# Editing a nanobody against the protease Prp

The target was the ribosomal processing cysteine protease Prp, from the Terrabacteria group.

Target sequence: MIQIRIREVDGHFIGLHFSGHAGSDEPGRDLICAAISSIAFGTLNALETMKPQQKLSVEENEIDIEVLNPDQVTDTILRTAYIQCETVRDQNQEFIQIKKEKVK

Starting nanobody, numbered sequentially along the chain: QVQLQESGGGLVQPGGSLRLSCAASGSNIKFMTLGWYRQPPGKQREWVATITYKGNTKYADSVKGRFAISRDNAKNTVYLQMNDLKPEDTAVYYCNASLLYISSWGQGTQVTVSS

Backbone model:
């Protein structure tokens, strides 16, 4: 199960986390993995291009993004990533779980 | 997907040095974990070295102290400096790039260490 977690404070997206594994060799699994990886990669690149100096962690099967200076640009980037992940999940619910968490 | 192309292989005498390059195109390598693998004649592909996006390196025991992996994100390129080469280092060397759930492989470059 691919796990995607969004962290939110005061209506701003301040974190995005990718973890987990698709599990088995199912037909179409490669396409789902490629789609989610592309969204994660595009989000990392967008932040680095437009709002560098965020806190990023990239490990073998895990990506964490923490926004240190939230603004409208970082919020838009993360919301776009969230919507894209939901778009992929909507036809692949057995492989992808998305949770939004409010943080204080 | 990122496309990877290795170069710099060749024939070298024992004790010699080679520098392999792997040029990436189609995507930048900035956040990718990059690696070198090799396939000796008649053997399975084996891991040689890895470098994370933060620049942390790891090496197979057989190459520690002789090989050095590095990356140049501005040139979209990863390198393998190979020193004190031995006949057992003879193999096809493959570049690998991975991010999250996907990875890409180059086509390989031949390294032959022979007197």
């Amino acid at each position: 199960m691919i796990q995607i977690r969004i962290r939110e404070v005061d209506g701003h997206f301040i974190g995005l986390h990718f973890s987990g594994h698709a599990g088995s060799d199912e037909p179409g699994r490669d396409l789902i993995c490629a789609a989610i990886s592309s969204i994660a990669f595009g989000t990392l690149n967008a932040l680095e291009t437009m709002k560098p100096q965020q806190k990023l962690s990239v490990e073998e099967n895990e990506i964490d993004i923490e926004v240190l200076n939230p603004d409208q640009v970082t919020d838009t980037i993360l919301r776009t990533a969230y919507i894209q992940c939901e778009t992929v999940r909507d036809q692949n619910q057995e492989f992808i779980q998305i949770k939004k968490e409010k943080v204080k | 997907q990122v496309q990877l192309q290795e170069s710099g292989g060749g024939l070298v005498q024992p004790g010699g040095s080679l520098r392999l390059s792997c040029a990436a195109s189609g995507s930048n390598i900035k956040f990718m974990t990059l690696g070198w693998y090799r396939q000796p004649p008649g053997k399975q592909r084996e891991w040689v070295a890895t470098i994370t996006y933060k620049g942390n390196t790891k090496y197979a025991d057989s190459v520690k102290g002789r090989f050095a992996i590095s990356r140049d994100n501005a040139k979209n390129t990863v390198y393998l400096q190979m020193n004190d080469l031995k006949p057992e280092d003879t193999a096809v060397y493959y570049c690998n790039a991975s991010l999250l759930y996907i990875s890409s492989w180059g086509q390989g470059t031949q390294v032959t260490v022979s007197s």

All structures and binding effects here are model predictions, and experiments might show something different.

## Y53H/Y101E

In the binder's CDR2, Tyr53 hydrogen-bonded to the backbone of target Leu56 and rested on Val58. In CDR3, Tyr101 lay against target Ile2, Gly20, His21 and Cys33, hydrogen-bonded to the Ser19 and Gly20 backbones, and bonded to Ser37 through its own backbone.

Against the starting design, the first incumbent, this variant's predicted binding was judged far worse. No reliable pose emerged. A charged glutamate may have been a poor substitute for a packed ring, but the two edits were not separated.

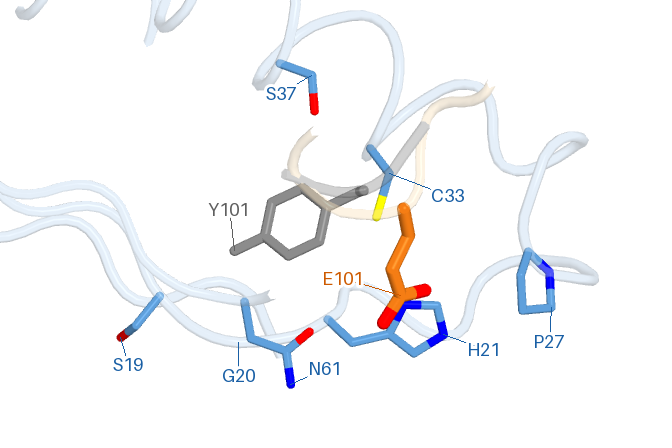
Y101E near target Ser19, Gly20 and Cys33, with the old side chain gray, the new one orange and target residues blue. The close-ups each come from a single predicted structure, whose polar contacts are dashed; the text counts only contacts that most of the models share.

## L99R

The binder's Leu99, in CDR3, sat against target Phe41 and Ile63. The computed verdict on arginine was destabilizing for binding. Its contacts could not be established, but a long, charged side chain probably suited these two hydrophobic neighbors poorly.

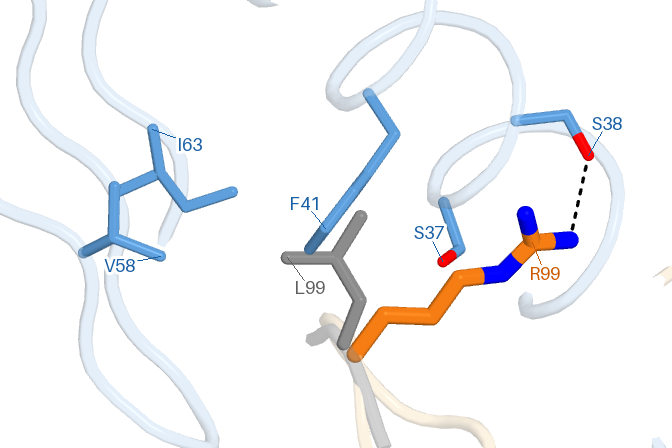
L99R beside target Phe41, Val58 and Ile63.

## N28A/F31W/Y101L

In CDR1, Asn28 hydrogen-bonded to target Asn45, while binder Phe31 contacted target Leu44, Glu48 and Leu56. Both changed along with Tyr101, the ring beside target Gly20.

The variant's predicted affinity decreased sharply, and its placement was uncertain. Tryptophan may have crowded one site while leucine underfilled another, though no edit could be blamed individually.

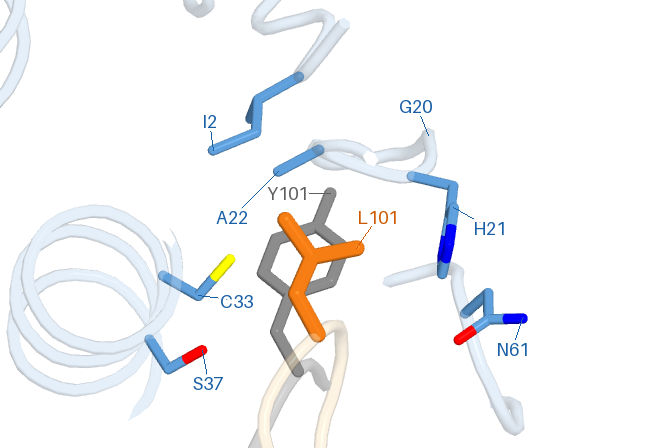
Y101L among target Ile2, Gly20, His21 and Cys33.

## L100V/Y101F

Leu100, in CDR3, nestled among target Phe18, Ser37, Asn61, Glu62 and Ile63. This variant shortened it and removed the hydroxyl from binder Tyr101, beside target Ser19 and Gly20.

When these edits were introduced, modelled binding was greatly weakened, with no dependable structure to inspect. Lost packing, lost hydrogen bonds or both could have been responsible.

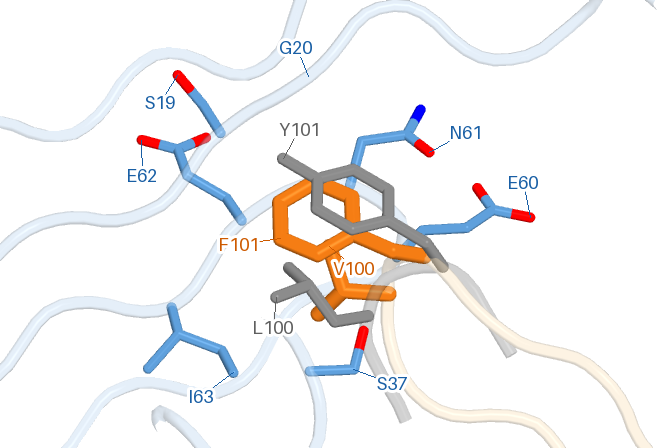
L100V/Y101F with target Ser19, Gly20, Ser37 and Ile63.

## L100I

Here Leu100 alone changed, exchanging for its isomer between target Phe18 and Ile63. With this edit, the complex was expected to form less readily. The pose was unresolved, but isoleucine branches closer to the backbone than leucine, so shape seemed to matter even at equal size and similar hydrophobicity.

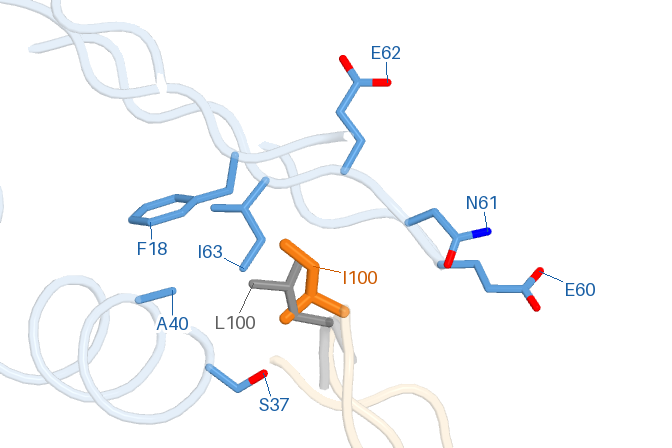
L100I among target Phe18, Ser37 and Ile63.

## N28G

This edit removed the Asn28 side chain, the binder's hydrogen-bond partner for target Asn45. Compared with the incumbent, predicted binding was judged about equivalent, and the edit was not kept.

Gly28 only grazed target Phe41 and Asn45, and binder Ser27 lost its packing against Phe41. Those interactions apparently contributed little overall, as can happen when water competes for a hydrogen bond.

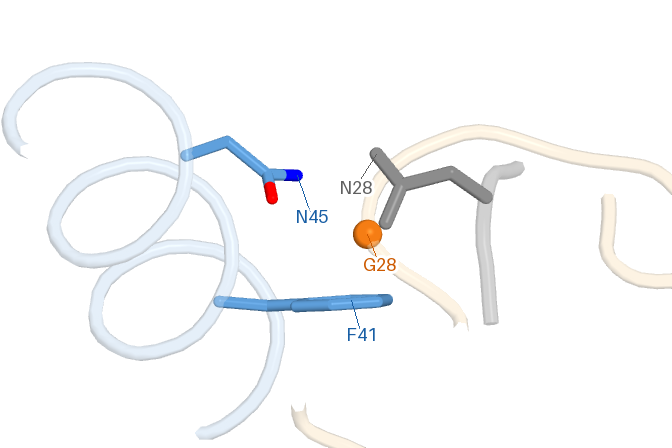
N28G near target Phe41 and Asn45.

## F31S

Serine replaced the Phe31 ring that lay across target Leu44, Glu48 and Leu56. The predicted verdict was strongly destabilizing for binding, and no trustworthy pose was found. A small polar residue presumably could not cover the two leucines, which suggested that this ring was an anchor.

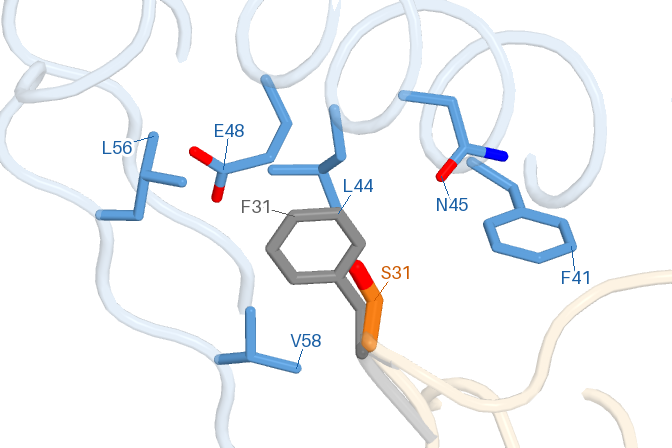
F31S, overlaid on the earlier design's pose, with target Leu44, Glu48 and Leu56.

## Y53E

Glutamate replaced Tyr53, which had touched target Val58 and bonded to the Leu56 backbone. The variant's computed affinity decreased. Its geometry remained uncertain, but losing the tyrosine's contacts, with no other edit to compensate, was a plausible cause.

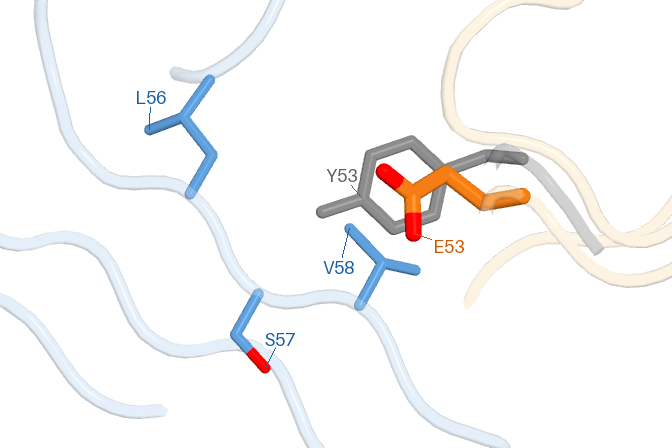
Y53E alongside target Leu56, Ser57 and Val58.

## N28V/F31I/Y53I

Branched aliphatic residues replaced Asn28 (by target Asn45), Phe31 (on target Leu44, Glu48 and Leu56) and Tyr53 (by target Leu56 and Val58).

When all three entered the incumbent, predicted binding was severely weakened, and the binder could not be placed reliably. Hydrophobicity alone seemed unable to replace the reach and flat faces of the rings, although the individual effects were unknown.

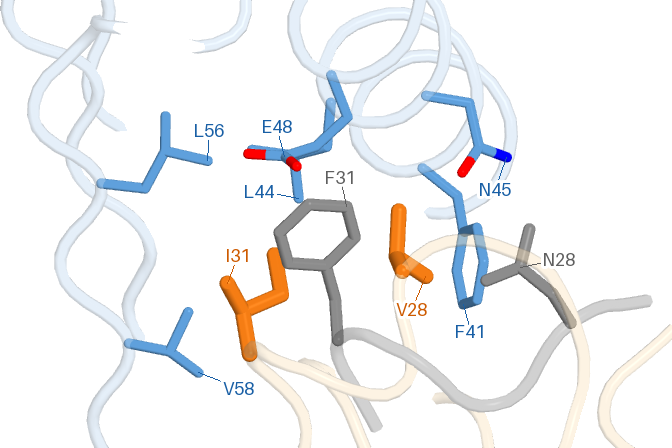
N28V/F31I near target Phe41, Leu44, Asn45 and Leu56.

## L100S

Leu100, lodged against target Phe18 and Ile63, became serine. The resulting complex was expected to form far less readily. No clear pose was available, but serine probably left empty much of the space that leucine's nonpolar bulk had filled.

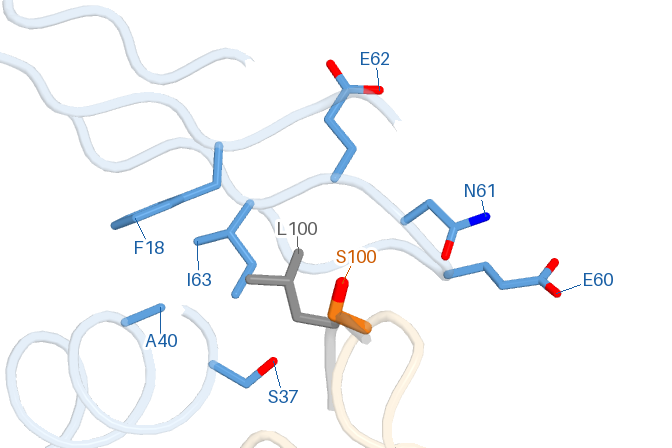
L100S, superimposed on the earlier design's pose, with target Phe18, Ser37 and Ile63.

## L100M

Methionine took Leu100's place between target Ser37 and Ile63. Against the incumbent, still the starting design, its modelled binding was judged worse. The new contacts were uncertain. As with isoleucine, retaining hydrophobicity seemed to limit the damage without reproducing leucine's fit.

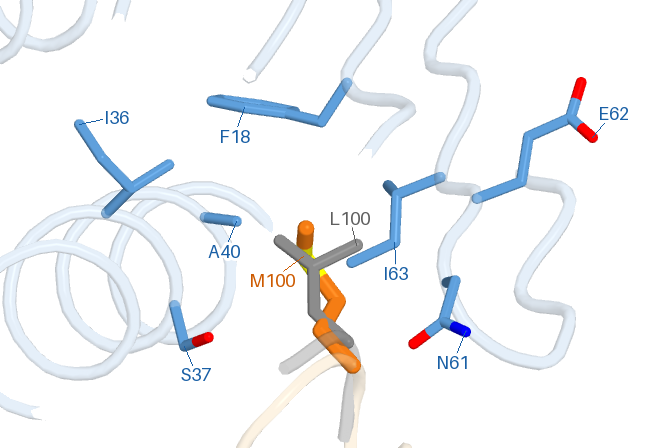
L100M among target Phe18, Ser37, Ala40 and Ile63.

## N28G/Y53D/Y101W

This variant replaced Asn28 beside target Asn45, Tyr53 beside target Leu56 and Val58, and Tyr101 against the target's Gly20 loop. The computed verdict was stabilizing for binding, and all three edits passed into a new incumbent.

Trp101 contacted target Ile2, Ser19, Gly20, Ala22, Cys33 and Ile36. It gave up tyrosine's bonds to the target backbone, kept its own backbone bond to Ser37 and gained a hydrogen bond to target Asn61. Binder Gly28 and Asp53 made only glancing contacts, and Ser27 again lost its packing on target Phe41.

The broad indole, with its hydrogen-bonding NH, was the likeliest source of the gain, since N28G alone had been neutral and another acid at 53 had hurt. However, no variant isolated Y101W.

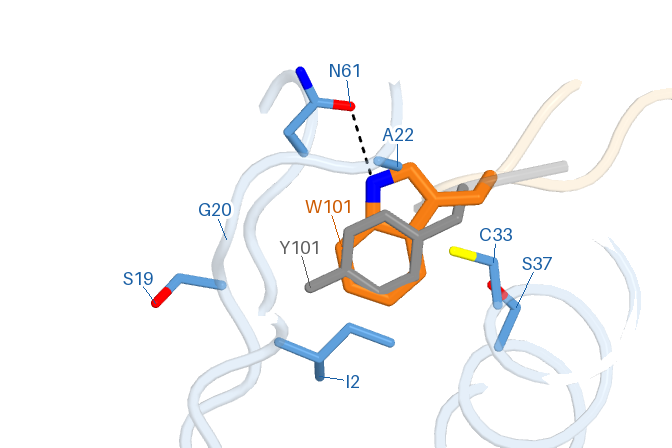
Y101W with target Ile2, Ser19, Cys33, Ser37 and Asn61.

## S27N/K30H

In CDR1, Ser27 now only brushed target Phe41 and Asn45, while binder Lys30 lay against target Glu48 and formed a salt bridge with it. The variant's predicted affinity increased, and both edits were carried forward.

Asn27 remained peripheral, and His30 hydrogen-bonded to target Glu48. Elsewhere, binder Lys54 gained a salt bridge to target Glu59. A small shift in the binder's seating may have helped, but the contacts did not reveal which edit mattered.

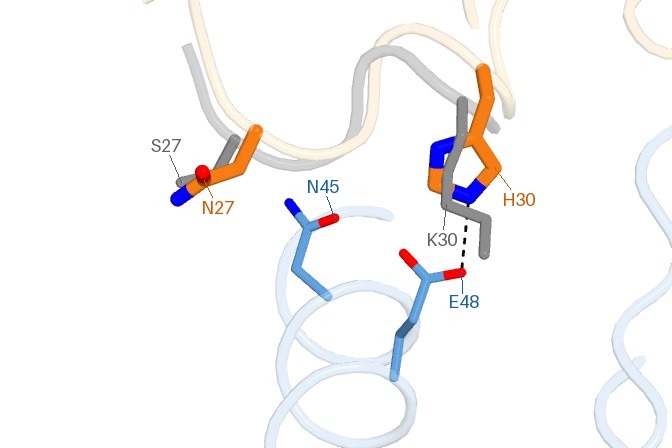
S27N/K30H near target Asn45 and Glu48.

## F31L/D53E/L100H

The incumbent's Phe31 contacted target Phe41, Leu44, Glu48 and Leu56, its Asp53 skimmed target Val58, and its Leu100 sat by target Phe18 and Ile63.

When all three were edited, computed binding was greatly weakened, leaving no credible pose. Earlier single edits made positions 31 and 100 the likelier culprits, with one losing its ring and the other becoming polar.

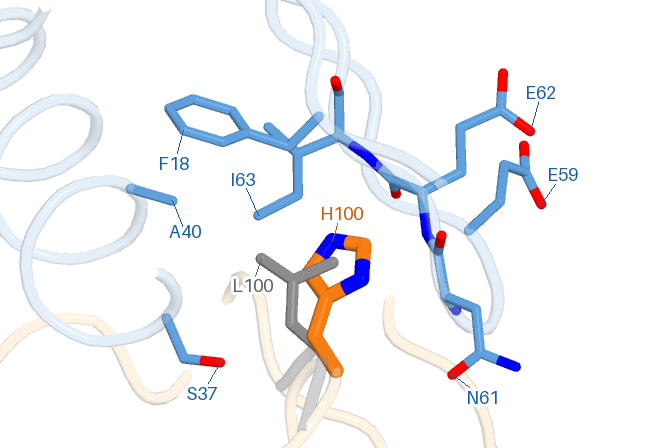
L100H, laid onto the earlier design's pose, with target Phe18, Ser37 and Ile63.

## N27D/G28P/L100R

Asn27 and Gly28 lightly touched target Phe41 and Asn45, whereas binder Leu100 was tucked against target Phe18, Ser37 and Ile63. With these three replaced, the complex was expected to form much less readily.

Its arrangement was unclear. Arginine may have forced a charge into a confined site, though proline could also have distorted CDR1.

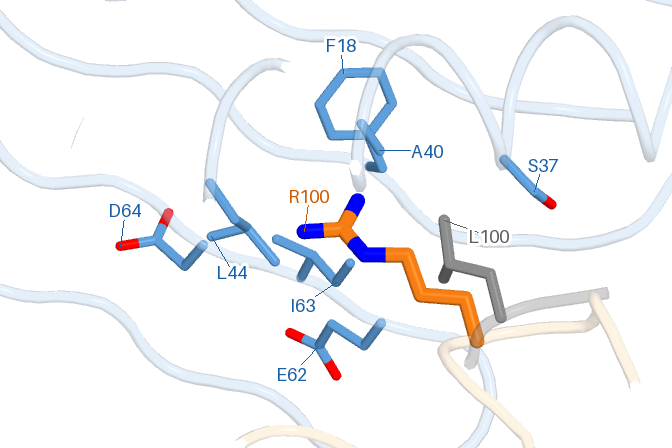
L100R, overlaid on the earlier design's pose, with target Phe18, Ala40 and Ile63.

## L99I

Isoleucine replaced Leu99, which by now contacted target Phe41, Val58 and Ile63. Set against the incumbent, this variant's predicted binding was judged better, and the edit was kept.

Ile99 touched the same residues, so the contacts alone did not explain the gain. Its branching perhaps fitted this hydrophobic surface more snugly. The identical swap had hurt at position 100, a reminder that conservative edits depend on their surroundings.

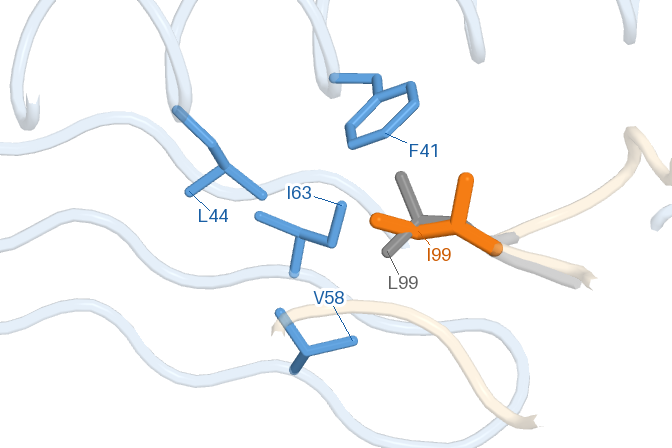
L99I against target Phe41, Val58 and Ile63.

## L100Q

Glutamine replaced Leu100, then in contact with target Ser37, Asn61, Glu62 and Ile63. The modelled verdict was strongly destabilizing for binding.

Gln100 retained only target Ile63. Next door, Trp101 gained contact with target His21 but lost its packing against Ser19 and its hydrogen bond to Asn61. The polar amide apparently fitted poorly and unsettled its neighbor as well.

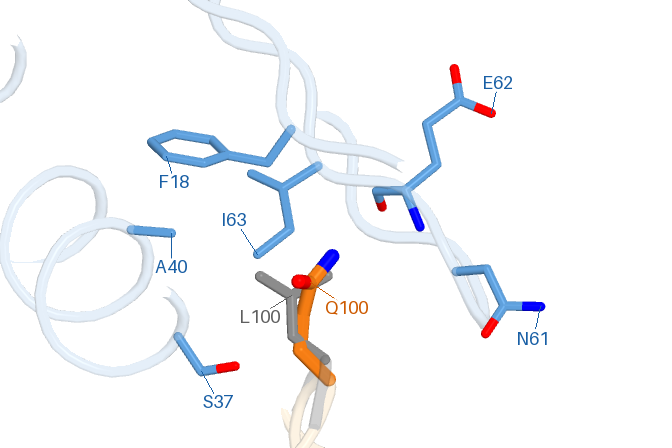
L100Q among target Ser37, Asn61, Glu62 and Ile63.

## T52N

Thr52, in CDR2, had no persistent contact with the target. With asparagine there, predicted affinity was roughly maintained, and the incumbent stayed. Asn52 made no lasting contact either, which probably explained the indifference.

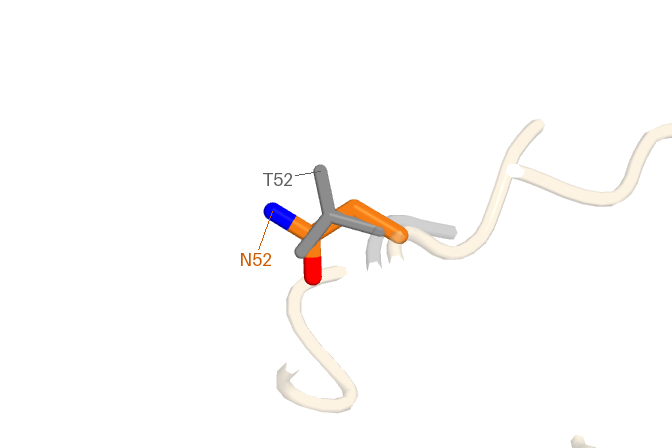
T52N, with no target residue close enough to be drawn.

## What the predictions favored

The best design carried S27N/N28G/K30H/Y53D/L99I/Y101W. It was predicted to bind far better than the start, with a confidently modelled interface.

Final sequence: QVQLQESGGGLVQPGGSLRLSCAASGNGIHFMTLGWYRQPPGKQREWVATITDKGNTKYADSVKGRFAISRDNAKNTVYLQMNDLKPEDTAVYYCNASILWISSWGQGTQVTVSS

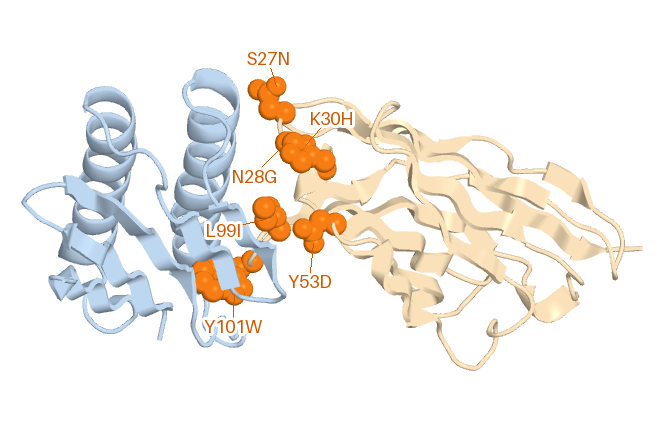
The final complex, with the target pale blue, the binder pale orange and side chains that differ from the start as orange spheres.

The predictions favored a hydrophobic core in the binder's CDR3: isoleucine at 99 against target Phe41, Val58 and Ile63, leucine at 100 between target Ser37 and Ile63, and a large aromatic able to donate a hydrogen bond at 101. In CDR1, they favored keeping Phe31 on the patch around target Leu44 and Leu56. Binder Met32 and Ile102 added packing but were never varied.

Around this core, the best design used polar contacts, from His30 to target Glu48 and from Lys54 to target Glu59 and the Val58 backbone. Binder positions 27, 28 and 52 accepted some change, whereas Tyr53 was replaced successfully only alongside N28G and Y101W.

The predictions argued against arginine at 99, a small polar residue at 31 and every tested replacement of Leu100, especially polar or charged ones. Variants with glutamate, leucine or phenylalanine at 101 also fared badly, though each carried other edits.